# Fitting a nanobody to the helical surface of NblA

The nanobody in this study covered a largely helical surface of NblA, a cyanobacterial phycobilisome degradation protein. Nonpolar side chains lie there among charged and polar ones. All structures and outcomes were computed: a model's rating of each predicted interface settled every comparison, and nothing was measured.

Target: MTDNPSTLRMEQQFRLKMLGDAVKGASHEQLEELFLEASRQLMLKDNWIHQMFRECHFSGFPGLKKST

Starting nanobody: QVQLVESGGGLVQAGDSLRLSCAASGRTSDIYSMAWFRQAPGKEREFVAAIFLLLDVTYYADSVRGRFTISKDNAKNTVNLRMNSLKSEDTAIYYCAASPEFLLPPEFNEEEYDYWGQGTQVTVSS

The two are predicted to dock like this:
């Protein structure tokens, strides 16, 4: 069982193939909308990943991080 | 979050047509797929039809292919199921479901859907 994050799992590869079939009939306008929405979702996931890294650096004590 | 309300169910004769509607409200911009499931008495809930909203791509269970049509109405945030050539075995409670996930799964399991309506009864008499 592989946990390589750089490689799609078999179920992900199948889902990508299904999306490929679905887009073959799409209009140019539908493809533009799909591309922008997929890009938006990628940016949101990137934001969440960066938030997780910030949370790890602060190690769970926001109320103790300083006193003034 | 998202609320789904089905309508259009009722009692009809075999061979008749019927149109179900599912109205979505709330944060509907977060919904990528909508589907219909049904549950006959004594049976497990089964997939009927689904639509991937962004591309208007539709999917059907084999038992309804060619008789049922799923479509969306962007102006009213609704998804419709037009059921033609109804048979007694189509008798069931029909449920609307919606998914916030950007996915095109190979089979439409009920676990893929986060939001569910209350259901509408369709009864087909012979």
């Amino acid at each position: 069982m592989t946990d390589n994050p750089s490689t799609l799992r078999m179920e992900q590869q199948f889902r990508l193939k299904m999306l490929g079939d679905a887009v073959k009939g799409a209009s140019h306008e539908q493809l533009e909308e799909l591309f922008l929405e997929a890009s938006r979702q990628l940016m949101l996931k990137d934001n969440w990943i960066h938030q997780m890294f910030r949370e790890c650096h602060f190690s769970g004590f926001p109320g103790l991080k300083k006193s003034t | 979050q998202v609320q789904l309300v089905e309508s259009g169910g009722g009692l009809v004769q075999a061979g008749d047509s019927l149109r179900l509607s599912c109205a979505a409200s709330g944060r509907t911009s977060d919904i990528y797929s909508m589907a219909w499931f049904r549950q006959a008495p004594g049976k497990e809930r089964e997939f009927v039809a689904a639509i991937f909203l962004l591309l208007d791509v539709t999917y059907y269970a084999d038992s309804v292919r060619g008789r049922f049509t799923i479509s969306k109405d962007n102006a009213k945030n609704t998804v419709n199921l037009r059921m033609n050539s109804l048979k007694s075995e189509d008798t069931a409670i029909y449920y609307c479901a919606a998914s916030p996930e950007f996915l095109l799964p190979p089979e439409f399991n009920e676990e893929e859907y986060d939001y569910w309506g209350q259901g509408t009864q369709v009864t087909v008499s012979s």

Residues are numbered sequentially along each chain, without an antibody numbering scheme. Each step introduced mutations into the parent sequence, the best nanobody so far, and was compared with it.

## The CDR2 and CDR3 loops

Step 1 combined V57L in CDR2 with L104F in CDR3. The starting nanobody had no reliable placement, so the old residues had no assignable contacts. Computed binding went up, and both mutations were kept. F104 lay against target M18, L19 and A22, with its backbone hydrogen bonded to R15, while L57 only grazed A22. The ring plausibly covered this nonpolar patch well, although the two mutations were not separated.

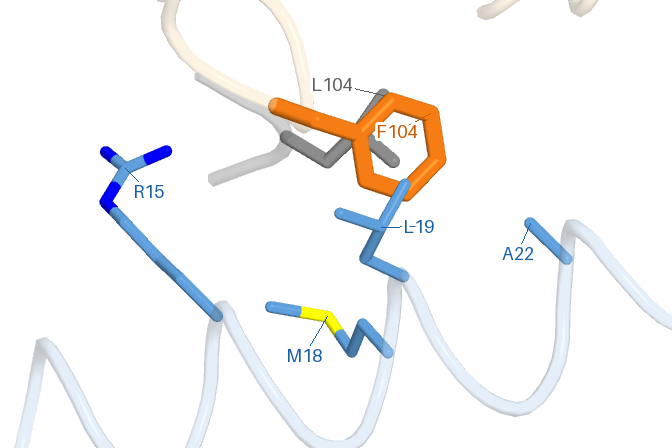
L104F beside target R15, M18, L19 and A22, with the old side chain gray, the new one orange and target residues blue. These views use one predicted model apiece and draw its polar contacts as dashes; some don't hold up in repeat predictions, and the text doesn't count them.

Step 2 paired L54I with L103I. L54 had rested on target E33, L34 and E37, and L103 on R15. The variant scored far below the parent sequence and could not be placed with confidence. Isoleucine branches closer to the backbone than leucine, which may have disturbed either loop.

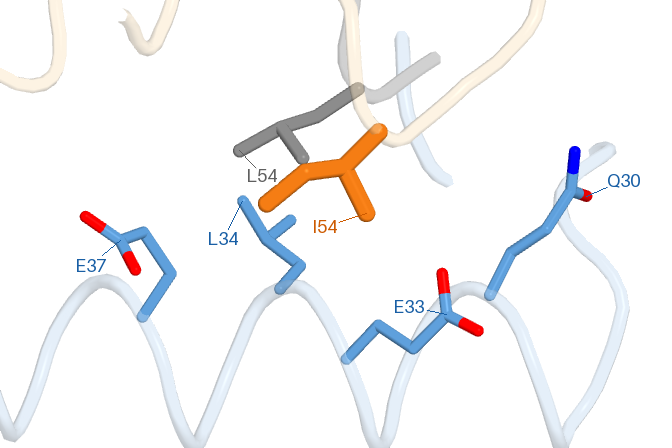
L54I near target Q30, E33, L34 and E37.

Step 3 again replaced L54, the neighbor of target E33, L34 and E37, combining L54I with F102L. F102 had covered target L34, E37, A38 and Q41. The design was inferior by the score, and its pose was uncertain. Reshaping both side chains around target L34 may have loosened the fit.

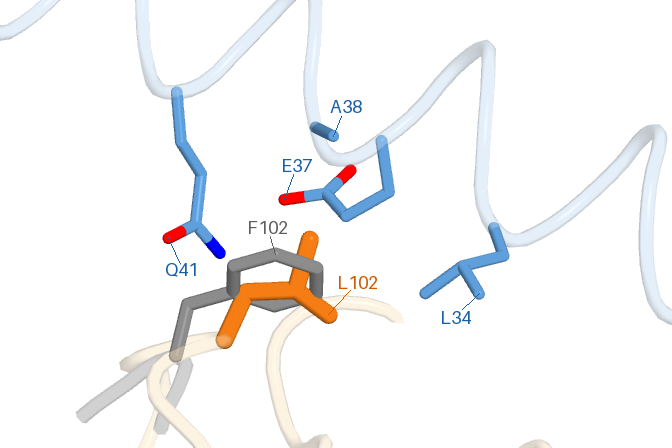
F102L near target L34, E37, A38 and Q41.

Step 4 tried L55F and L103V, where the leucines had touched target L34 and R15, respectively. The variant was predicted to bind more weakly, and no dependable pose emerged. The ring might have crowded the interface, or valine might have been too short for R15.

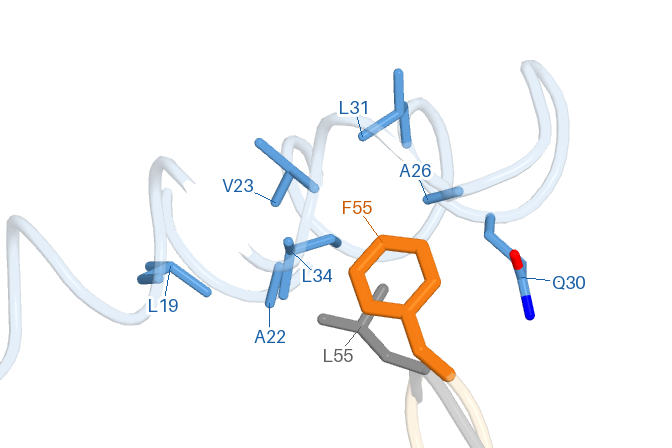
L55F laid onto the parent's pose, near target L19, A22, V23, Q30 and L34.

Step 5 joined L54I to P100T. L54 had lain on target E33, L34 and E37, whereas P100 had no consistent partner. The modelled interface improved greatly, and both mutations entered the parent sequence. I54 met the same residues, T100 still lacked a stable contact, and binder D56 lost a hydrogen bond to target Q30. These contacts did not explain the gain. Since L54I had fared poorly in other combinations, removing proline's backbone constraint from CDR3 may have mattered.

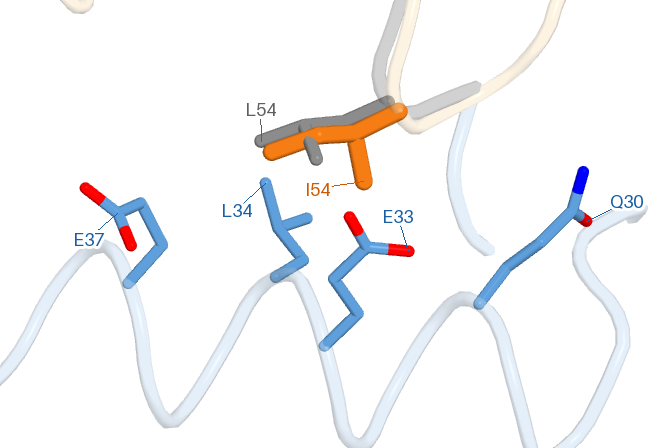
L54I beside target Q30, E33, L34 and E37.

## CDR1 and the polar patch

Step 6 introduced Y32I and F108E. In CDR1, Y32 had hydrogen bonded to target E37, R40 and Q41 and leaned on E37; F108 had no lasting contact. Computed binding was about level, so the parent sequence stayed. I32 retained only the packing against E37, and E108 found no regular partner. Binder L103 left target R15, but the T100 backbone bonded to target Q41 and binder E101 formed a salt bridge with target K45, perhaps offsetting the losses.

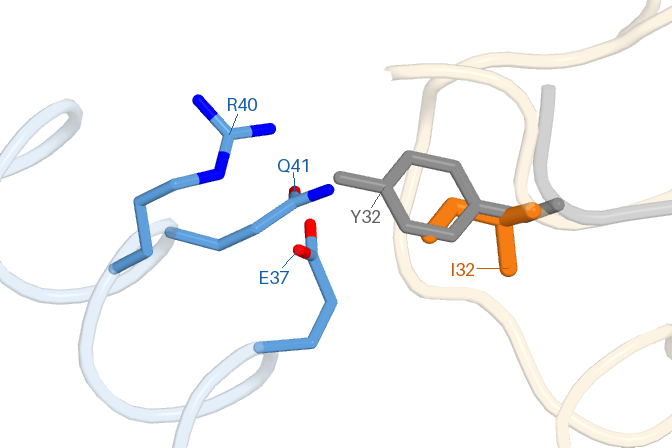
Y32I beside target E37, R40 and Q41.

Step 7 combined Y32I, again removing the bonds to target E37, R40 and Q41, with N109R at a position without steady contacts. The modelled interface deteriorated sharply, leaving no trustworthy pose. Y32I had just been tolerated, so suspicion fell on the arginine, whose length and charge might have unsettled CDR3.

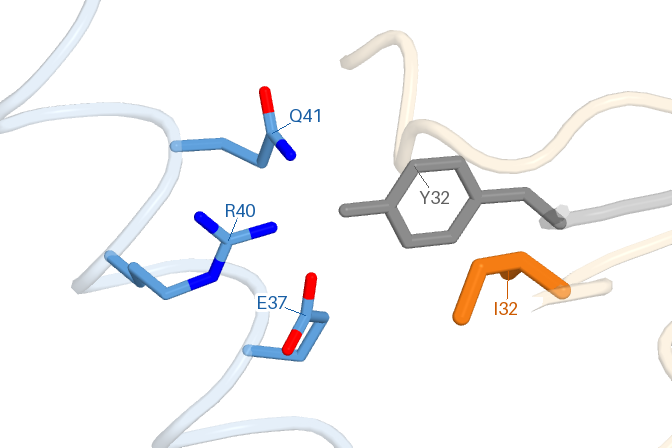
Y32I near target E37, R40 and Q41.

Step 8 paired Y32I with F102L, changing the tyrosine bonded to target E37, R40 and Q41 and the ring over L34, E37, A38 and Q41. The variant scored about even and was not adopted. I32 touched only E37, while L102 kept the ring's partners and added a backbone hydrogen bond to Q41. The T100 bond and E101 salt bridge of step 6 reappeared. Leucine apparently sufficed at 102 in this setting.

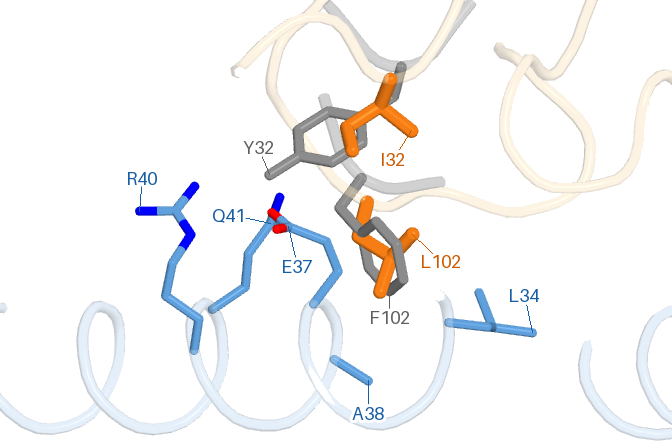
F102L and Y32I beside target L34, E37, A38, R40 and Q41.

Step 9 put Y32I together with L103I, altering the contacts with the same polar patch and with target R15. Computed binding went down steeply, and the model could not settle on a placement. Comparison with steps 6 and 8 suggested that I103 suited this version of CDR3 poorly.

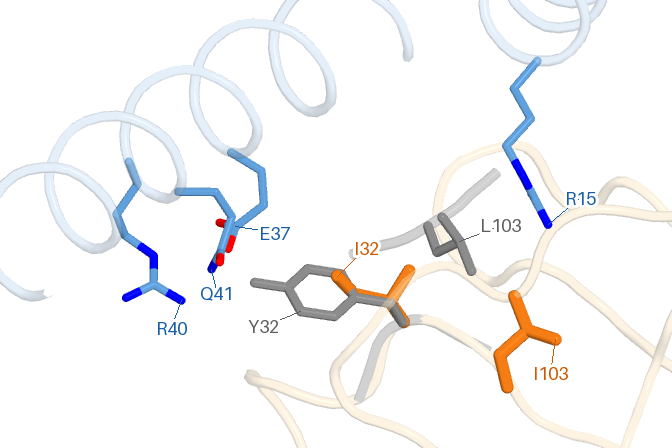
Y32I and L103I laid onto the parent's pose, near target R15, E37, R40 and Q41.

## The middle of CDR3

Step 10 made I54L, L103I and P105G. I54 had contacted target E33, L34 and E37, and L103 had contacted R15. P105 had rested on target R15 and M18, with a backbone hydrogen bond to R15. The design was far inferior by the score and lacked a credible pose. Glycine would remove both proline's packing surface and its rigidity, but any of the mutations could have contributed.

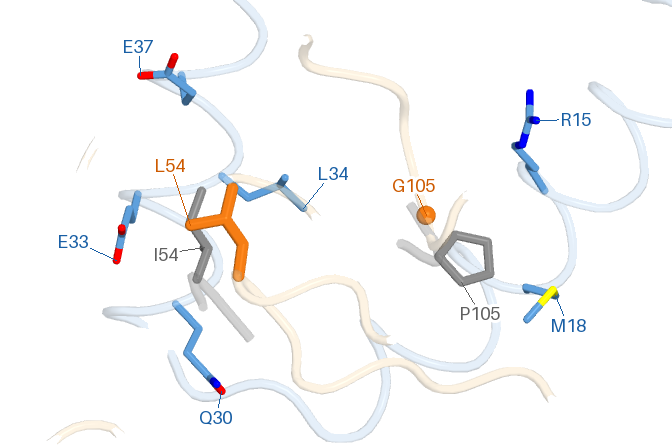
I54L and P105G near target R15, M18, Q30, E33, L34 and E37.

Step 11 tested F102I and F104Y. F102 had covered target L34, E37, A38 and Q41; F104 had covered M18, L19 and A22 and bonded to R15 through its backbone. Much weaker binding was predicted, with no reliable placement. Burying a hydroxyl against nonpolar residues could be costly, as could early branching at 102.

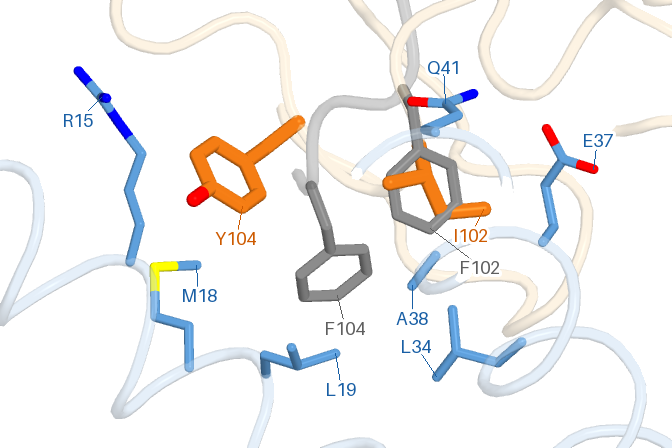
F102I and F104Y near target R15, M18, L19, L34, E37, A38 and Q41.

Step 12 combined F102L, L103I and F108E. F102 had spanned target L34, E37, A38 and Q41, L103 had met R15, and F108 had no persistent partner. This variant scored above the parent sequence and replaced it. L102 touched E37, A38 and Q41, I103 only brushed R15, and E108 made no stable contact. The sparser contacts did not account for the gain. Given its earlier showings, I103 probably depended on the accompanying changes to the loop.

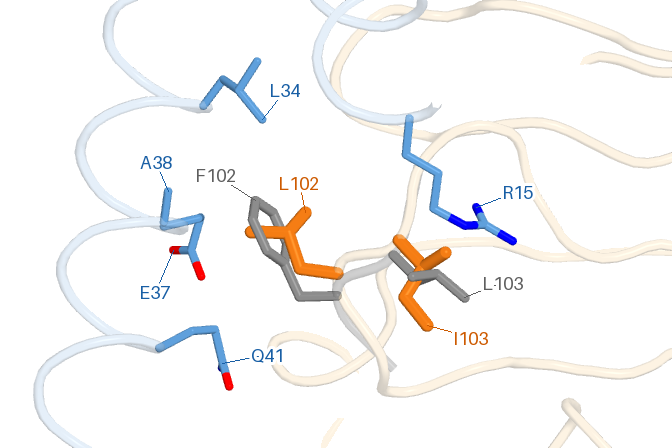
F102L and L103I beside target R15, L34, E37, A38 and Q41.

## Contacts along the helical face

Step 13 brought in Y32I and S99L. Y32 had hydrogen bonded to target E37, R40 and Q41 and packed against E37 and Q41, while S99 had no regular contact. The design was predicted to bind more tightly, and both mutations were carried forward. I32 touched only E37, and L99 had no steady partner. However, the backbones of binder T100 and L102 now bonded to target Q41, and L102 regained target L34. As in steps 6 and 8, removing the tyrosine seemed to free Q41 for CDR3, though S99L may have shared in the gain.

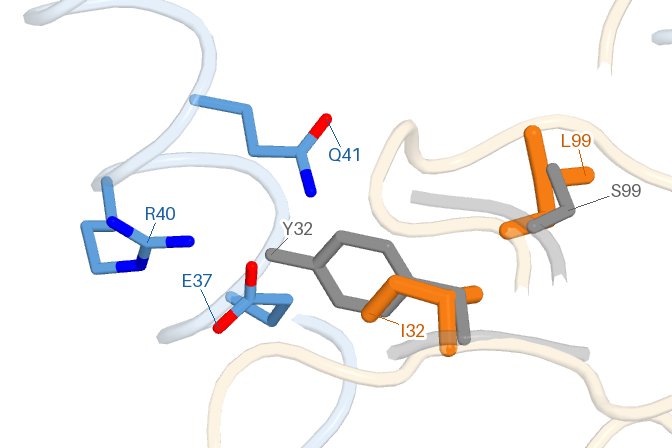
Y32I and S99L, with target E37, R40 and Q41.

Step 14 made the reversions I32Y and F104L. I32 had touched target E37, and F104 had covered M18, L19 and A22. Computed binding went down. Y32 recovered its hydrogen bonds, but binder T100 and L102 lost theirs to target Q41, and L102 left L34. L104 kept the backbone bond to target R15 yet packed only on L19. New contacts from binder L55 and L57 to target A22, and from I103 to R15, evidently did not compensate.

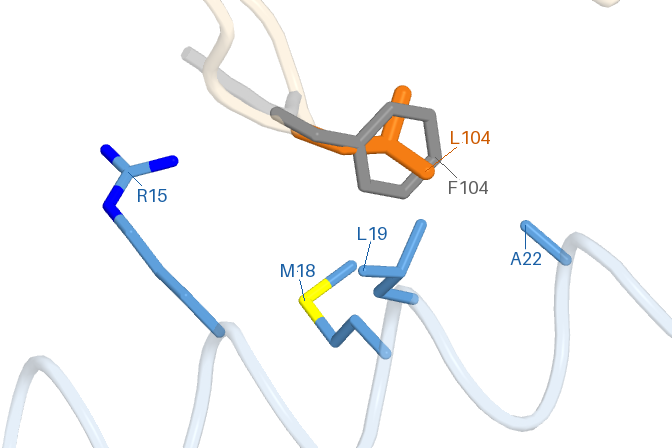
F104L beside target R15, M18, L19 and A22.

Step 15 tried I32M, E101I and F104L. I32 had rested on target E37, E101 had skimmed Q41, and F104 had filled the M18, L19 and A22 patch. The variant scored below the parent sequence. M32 still met E37, I101 grazed Q41 and K45, and L104 again packed only on L19, although binder L55 reached target A22 and I103 reached R15. The repeated loss of coverage suggested that leucine was too small at 104.

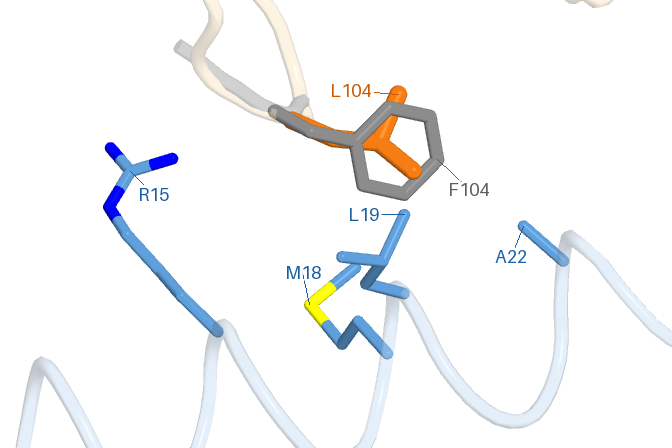
F104L with target R15, M18, L19 and A22.

Step 16 paired I54L with F104W. I54 had packed against target E33, L34 and E37, with a backbone hydrogen bond to Q30; F104 had lain on M18, L19 and A22 and bonded to R15. The modelled interface deteriorated markedly. L54 lost Q30 and E33, W104 lost R15 and L19, and binder F52 came away from target L34. The bulky indole may have displaced the loops, although the reversion at 54 could also have done harm.

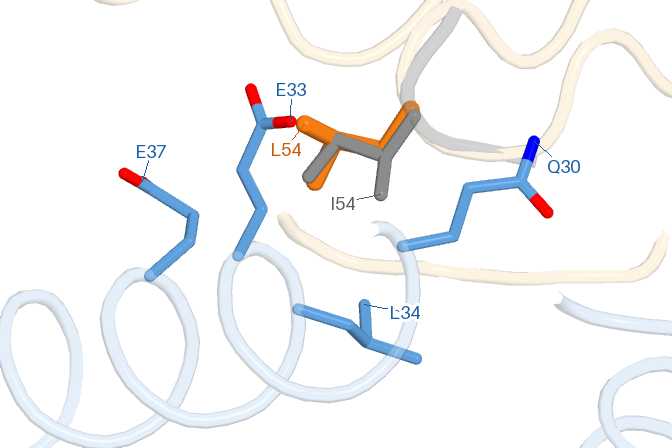
I54L beside target Q30, E33, L34 and E37.

Step 17 made the reversions I54L, L102F and F104L. I54 had engaged target Q30, E33, L34 and E37; L102 had engaged L34, A38 and Q41; and F104 had engaged R15, M18, L19 and A22. The design scored far below the parent sequence and had no convincing pose, perhaps because both nonpolar patches were disturbed together.

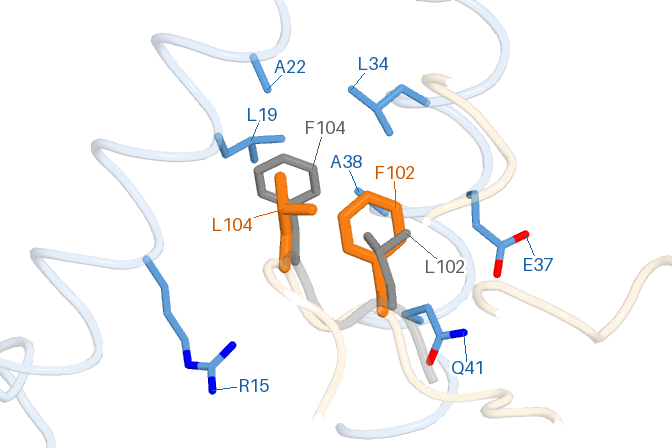
L102F and F104L near target R15, L19, A22, L34, E37, A38 and Q41.

## What the surface asks of a binder

The best design came from step 13. It had a confidently predicted interface and scored far above the start, carrying Y32I, L54I, V57L, S99L, P100T, F102L, L103I, L104F and F108E.

Final nanobody: QVQLVESGGGLVQAGDSLRLSCAASGRTSDIISMAWFRQAPGKEREFVAAIFLILDLTYYADSVRGRFTISKDNAKNTVNLRMNSLKSEDTAIYYCAALTELIFPPEENEEEYDYWGQGTQVTVSS

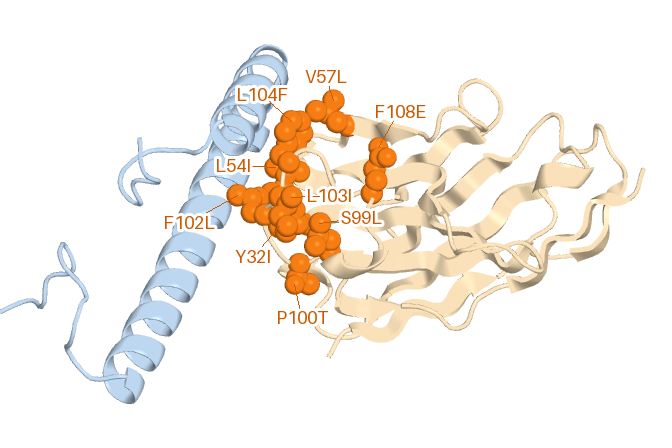
The final complex, with the target pale blue, the binder pale orange and side chains that differ from the start shown as orange spheres.

The predictions favored nonpolar cover over two target patches. Over M18, L19 and A22 they favored phenylalanine at binder position 104, with P105 alongside on M18. The backbones of both residues bonded to target R15, and binder E107 added a salt bridge to it. Around target L34 they favored the binder's F52, I54, L55 and L102, with I54 also bonding to Q30 and L102 reaching A38. At the polar patch they favored an aliphatic I32 against target E37, leaving Q41 available to the backbones of binder T100 and L102.

The predictions argued against leucine, tyrosine or tryptophan at 104, and against designs carrying L55F, F102I, L103V, P105G or N109R, though none of these was tested alone. L54I, F102L, L103I and Y32I helped only in particular combinations, so they are best carried over together with T100, E108 and L99, which accompanied the predicted gains.